Client: What chemical problem does this site pose for a binder?

Consultant: The target, a CULT domain-containing protein from Desulfobulbaceae, presents strands rich in aromatic and other nonpolar side chains, bordered by loops carrying polar groups. A binder has to cover the greasy surface without stranding those groups away from water.

Client: The target sequence is: MRGEPAGRRDETVLSDDREEEREGENPGIFCRTCAHRISSDNDRIAVNGSHTHTFFNPAGLVFELGCFRRAPGCLVSSEASNQFTWFAGYSWRPAFCARCAGHLGWRFEKVDHAFFSLILANLKNG

The starting design, a 68-residue minibinder, is: HMSPKEIMKKLRKKLEKVVKEFEGEFEDELDAKMLKSIPLSDEEVTEEEIRKQARSMLEFRKKLKKRQ

Computed backbone of the complex, before any changes:
């Protein structure tokens, strides 16, 4: 008999990693609006050789993004969007604070690799 | 063959038009900021593609807010 993982009954996609680490050993990264723990310093990664990336969008907004291997405090959209993105070869899903629904950035995905790119201005260190 | 400046201007017009079309559905100013953040970098993106993304983002955020 093959048991299935417990099915999620809600309609949102949760972050796939839940690691509980002590704050002093892995300082948290928090939602600036509601202080919900989003990720951690140990989850910071470099993508294309840099942890931070600056992008302009057509509306004139400048985004300074930090890249993270996981963001357990986010919920991501169930629908991925087009691959014409800031990170070549990736599709993306908007990522939101699981507590307050603030838009925090995106999960970028391709075959066998994904990362979160989060808007640093919407985050704070604990 | 368009210059980068011309590409950005064209994308800006498309995005502004779509954001304006959805203004009546915004629940707060964060909805507008979210739509303006769509990662557009390709001149081949159509208004309809932007509209589809905007609809999806707004509907998902409304669903999240109702679960809070």
């Amino acid at each position: 008999m093959r048991g299935e993982p417990a099915g999620r009954r809600d309609e949102t996609v949760l972050s796939d990693d839940r690691e509980e680490e002590r704050e002093g050993e892995n300082p948290g990264i928090f939602c600036r609006t509601c202080a919900h723990r989003i990720s951690s310093d140990n989850d910071r990664i470099a993508v294309n050789g840099s942890h931070t990336h600056t992008f302009f969008n057509p509306a004139g907004l400048v985004f300074e993004l930090g890249c993270f291997r996981r963001a357990p405090g986010c919920l991501v959209s169930s629908e991925a969007s087009n691959q014409f993105t800031w990170f070549a070869g990736y599709s993306w899903r908007p990522a939101f604070c699981a507590r307050c629904a603030g838009h925090l950035g995106w999960r970028f995905e391709k075959v066998d690799h994904a990362f979160f790119s989060l808007i640093l201005a919407n985050l704070k260190n604990g | 063959h368009m210059s980068p400046k011309e590409i950005m201007k064209k994308l800006r017009k498309k995005l502004e038009k779509v954001v304006k079309e959805f203004e009546g559905e915004f629940e707060d100013e964060l909805d507008a900021k979210m739509l303006k953040s769509i990662p557009l970098s390709d001149e081949e993106v159509t208004e309809e593609e932007i509209r589809k993304q905007a609809r999806s983002m707004l509907e998902f955020r409304k669903k999240l807010k109702k679960r809070q």

Consultant: All structures and binding effects here are computed predictions, not laboratory measurements. Each mutant is compared with the reference, the best design so far.

Client: Binder P39, in a loop, lies against target W86, W92 and W106. Does binding go down with P39T?

Consultant: Yes, it is predicted to go down. Threonine leaves the tryptophans for target P58, which binder L40 stops touching. Proline's ring probably both fits the aromatic cluster and holds the loop in shape.

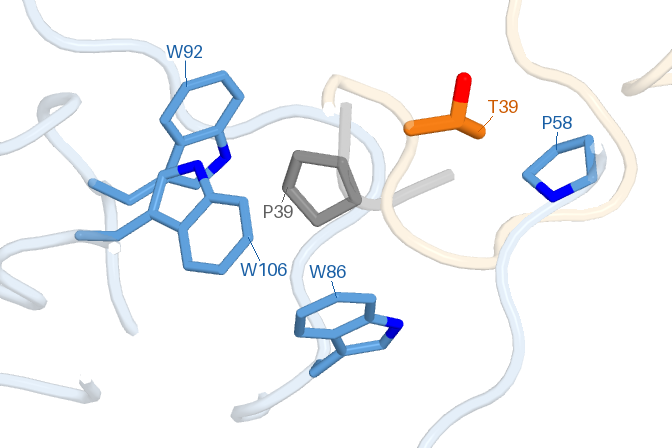
P39T near target P58, W86, W92 and W106, with the old side chain gray, the new one orange and target residues blue. These views use one predicted model apiece and draw its polar contacts as dashes; only those that persist from model to model count as bonds in the text.

Client: Binder L11, in helix 1, touches target P58. Does L11D hold on as well?

Consultant: No, it is modelled to hold less well. Aspartate makes no steady contact, and binder M8 loses target N57. In this design, the change seems to loosen helix 1's hold.

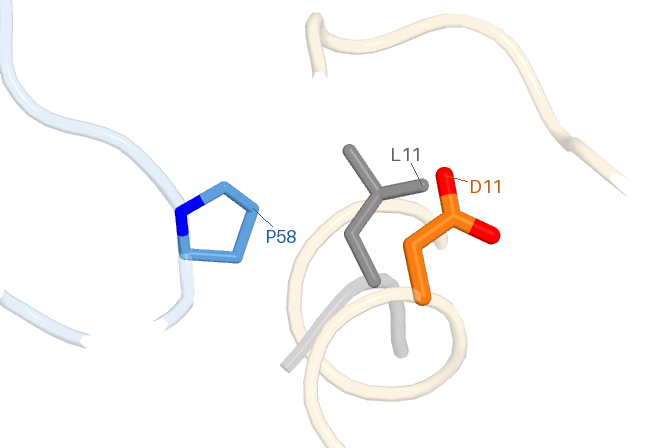
L11D beside target P58.

Client: How does P39V, replacing the proline against the target tryptophans, change binding?

Consultant: It severely erodes predicted binding, and the model cannot place the binder reliably. Valine is nonpolar but lacks proline's backbone constraint, so greasiness alone appears insufficient.

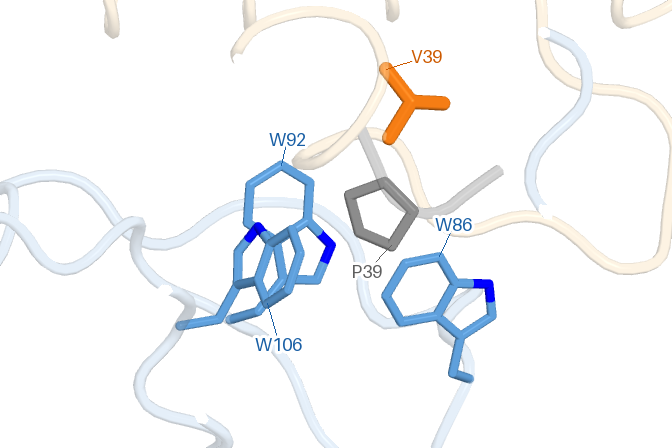
P39V laid onto the earlier design's pose, with target W86, W92 and W106.

Client: Binder L64, in helix 3, contacts target L75, F96 and A101. How would you classify binding with L64Y?

Consultant: Decreased, in the prediction. Tyrosine keeps target L75 and A101 and hydrogen-bonds to the A98 backbone, but loses F96. The larger ring probably cannot sit where leucine does.

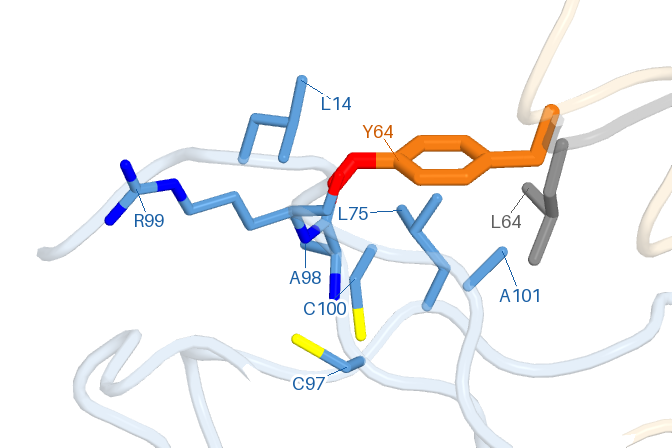
L64Y with target L75, A98 and A101.

Client: Binder F60, also in helix 3, rests on target V76, S77 and F96. How does F60H alter the interaction?

Consultant: The computed interaction is diminished. Histidine has the same neighbours, but its smaller, polar ring likely suits this largely nonpolar patch less well.

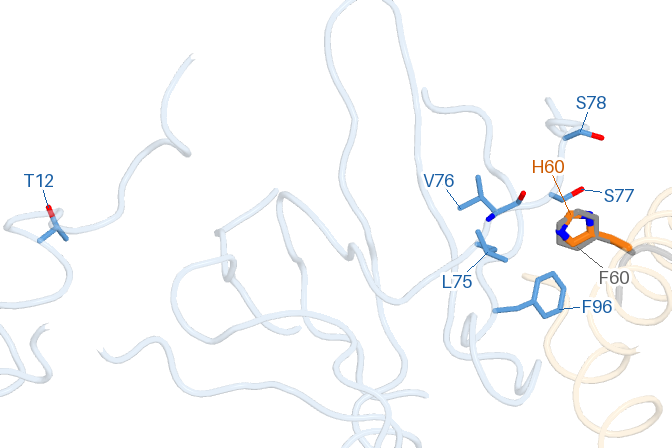
F60H with target V76, S77 and F96.

Client: Binder Q53, in helix 3, touches target W92. Does binding fall with Q53S?

Consultant: No, it is predicted to rise instead. Serine keeps that contact, and binder M57 now reaches W92 too. The shorter side chain may let the helix settle closer. This mutant becomes the reference.

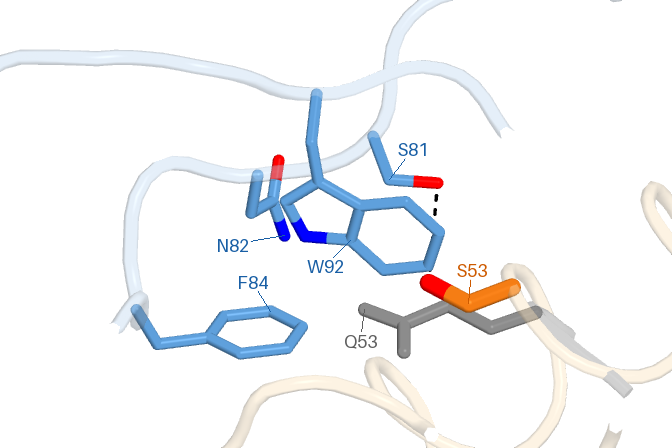
Q53S with target S81, F84 and W92.

Client: In this reference, binder F60 still meets target V76, S77 and F96. Does F60H hold on as well here?

Consultant: No, its predicted hold is again weaker. Histidine keeps those contacts and hydrogen-bonds to the target V76 backbone, while binder S37 bonds to target H103. The new bonds apparently do not repay the lost nonpolar surface.

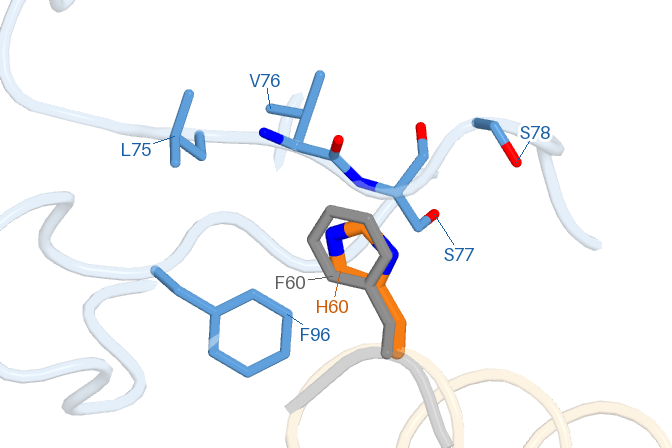
F60H beside target V76, S77 and F96.

Client: What does F60L do to binding at that same patch?

Consultant: It erodes it, the model suggests. Leucine touches the same target residues and is nonpolar, so phenylalanine's broad, flat face probably matters too.

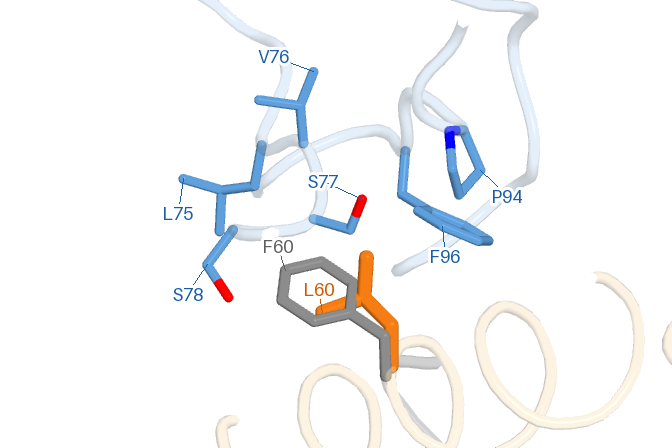
F60L with target V76, S77 and F96.

Client: Back at the proline among the target tryptophans, where do you class P39Q?

Consultant: Predicted binding is greatly decreased. Glutamine touches the same tryptophans and hydrogen-bonds to the target W86 backbone, but binder I38 loses target W92 and binder L40 loses target F84. Once more, the loop seems to depend on proline for its fit.

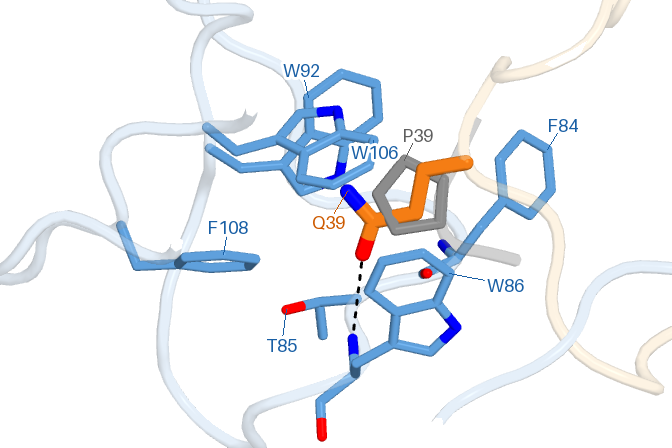
P39Q with target W86, W92 and W106.

Client: Binder L40, in that loop, contacts target P58 and F84. What does L40I do to the interaction?

Consultant: It leaves the modelled interaction about the same. Isoleucine keeps P58 but loses F84, whose backbone now hydrogen-bonds to that of binder S41, perhaps in compensation. The reference stands.

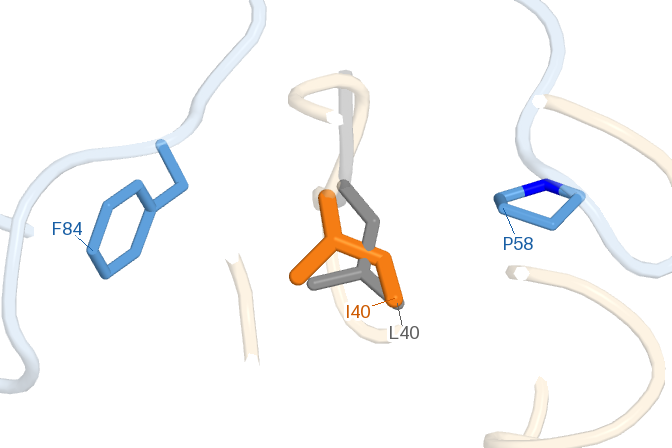
L40I with target P58 and F84.

Client: Binder I38, also in the loop, lies against target F84 and W92. Does binding drop with I38M?

Consultant: No, it is expected to go up. Methionine keeps W92 and gives up F84, its backbone hydrogen-bonds to target N57, and binder P39 gains target F108. An unbranched, flexible side chain may let the proline seat more deeply. The reference now carries Q53S and I38M.

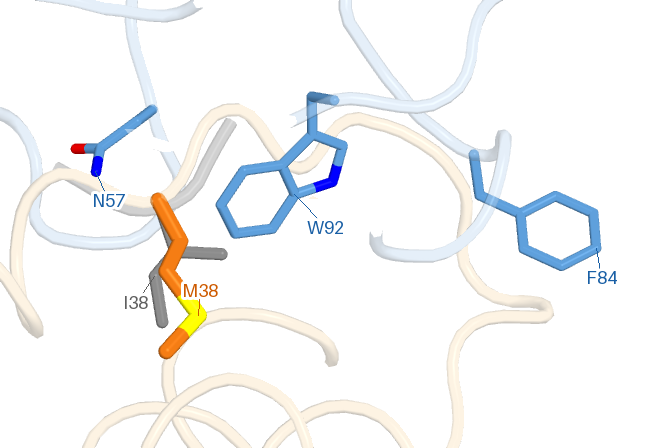
I38M with target N57, F84 and W92.

Client: Binder E49, in helix 3, has no steady target contact. Does E49R hold on as well?

Consultant: Yes, about as well in the prediction. Its backbone hydrogen-bonds to target Q83 and that of binder P39 to target T85, while binder S53 loses target W92. The arginine side chain finds no partner, which may be why reversing the charge matters little. It is not kept.

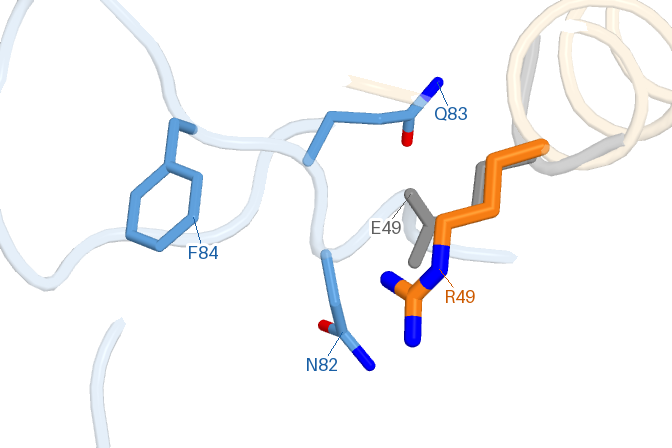
E49R with target N82, Q83 and F84.

Client: Binder F60 now covers target L75, V76, S77 and F96. Briefly, how does F60E change binding?

Consultant: It lowers computed binding. Glutamate stays by target S77 and hydrogen-bonds to S78, but abandons the nonpolar residues. A carboxylate is probably a poor cover for them.

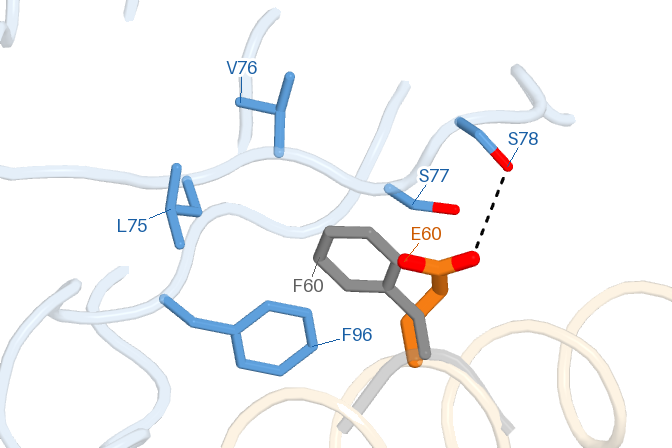
F60E with target L75, V76, S77, S78 and F96.

Client: Binder L40 currently touches just target P58. Is binding with L40M increased, decreased or unchanged?

Consultant: Essentially unchanged, by prediction. Methionine adds target F84 and a backbone hydrogen bond to target W86, but binder M38 and S53 both lose target W92. Gains and losses seem to cancel, and leucine stays.

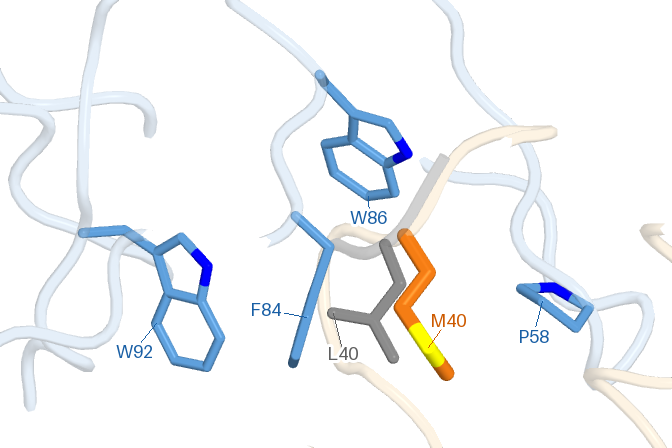
L40M with target P58, F84, W86 and W92.

Client: Binder M34, in helix 2, leans on target F96 and H103. How does M34S affect the interaction?

Consultant: The predicted interaction is largely unaltered. Serine only grazes those residues, which suggests that methionine contributes little there. The reference is retained.

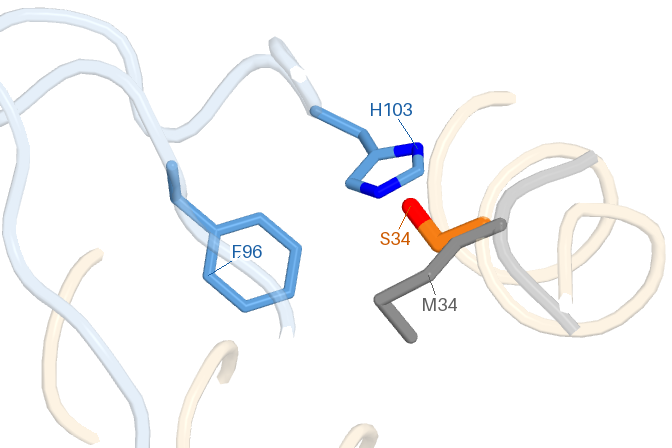
M34S with target F96 and H103.

Client: Binder M8, in helix 1, spans target F56, N57 and P58. Does binding go down with M8A?

Consultant: Yes, modelled binding falls. Alanine scarcely reaches P58, and binder M38 loses its backbone bond to target N57, although binder L15 picks up P58. Methionine's length likely anchors this edge.

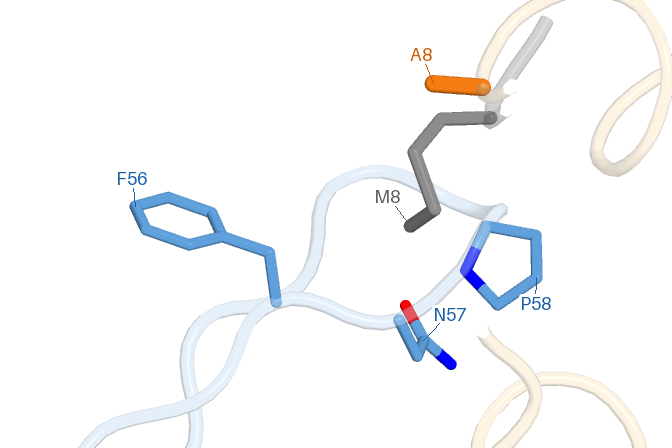
M8A with target F56, N57 and P58.

Client: Binder L64 still sits against target L75, F96 and A101. Does L64W hold on as well?

Consultant: No, it is predicted to hold far less well. Tryptophan loses target L75 and F96 and lies along the loop at R99, C100 and A101. As with tyrosine, bulk appears to force the side chain out of leucine's niche.

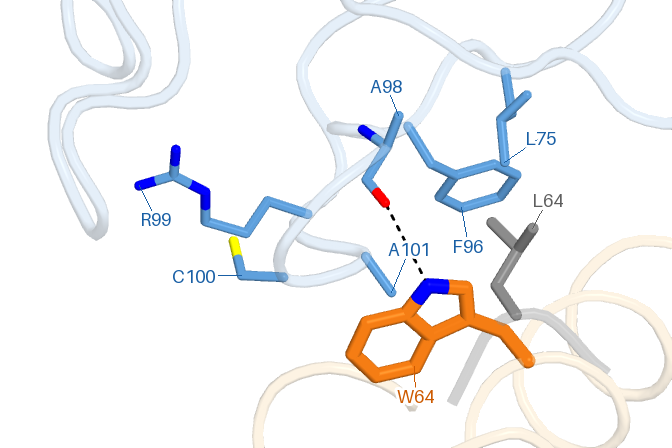
L64W with target L75, F96, R99, C100 and A101.

Client: Binder L11 still touches target P58. How does L11D change binding in the present reference?

Consultant: It boosts predicted binding, and this mutant becomes the reference. Aspartate now stays in contact with P58. The same substitution hurt before Q53S and I38M were present, so its effect may depend on how the rest of the binder sits. The contacts do not explain why it beats leucine.

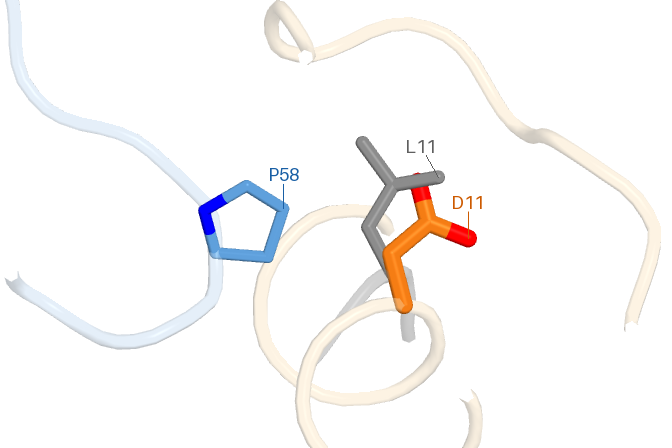
L11D next to target P58.

Client: Binder S37, in helix 2, touches target F63. How would you classify S37Y?

Consultant: Computed binding is greatly decreased. Tyrosine reaches target L61, F63, H103 and I119, but so large a ring probably crowds a close approach. More contact need not mean a better fit.

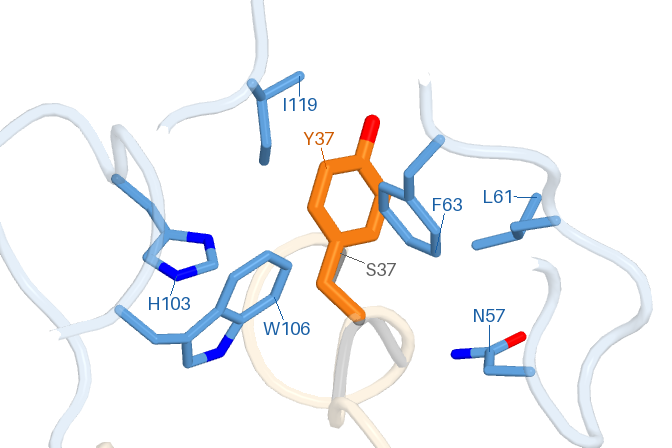
S37Y with target L61, F63, H103 and I119.

Client: Which design is best overall?

Consultant: The one carrying Q53S, I38M and L11D. It is predicted to bind far better than the start, with a confidently modelled interface. Its sequence is: HMSPKEIMKKDRKKLEKVVKEFEGEFEDELDAKMLKSMPLSDEEVTEEEIRKSARSMLEFRKKLKKRQ

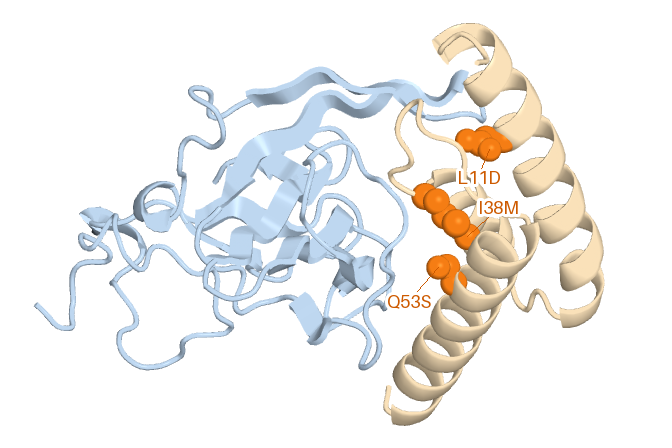
The final complex, with the target pale blue, the binder pale orange and side chains that differ from the start as orange spheres.

Client: So what does this target want from a binder?

Consultant: The predictions favor nonpolar side chains of closely matched shape. Binder P39 belongs against target W86, W92, W106 and F108, with flexible M38 beside it. On helix 3, they favor phenylalanine at 60 and leucine at 64, both meeting target F96, and a small serine at 53 near target W92. On helix 1, they favor the long M8 across target F56 to P58, with aspartate at 11 helping only in the later background.

Binder positions 34, 40 and 49 tolerate the substitutions tried. The predictions argue against replacing P39, putting large rings at 37 or 64, trimming M8 to alanine, or giving 60 a smaller or polar side chain. At 39, 60 and 64, a new hydrogen bond does not appear to make up for a poorer nonpolar fit.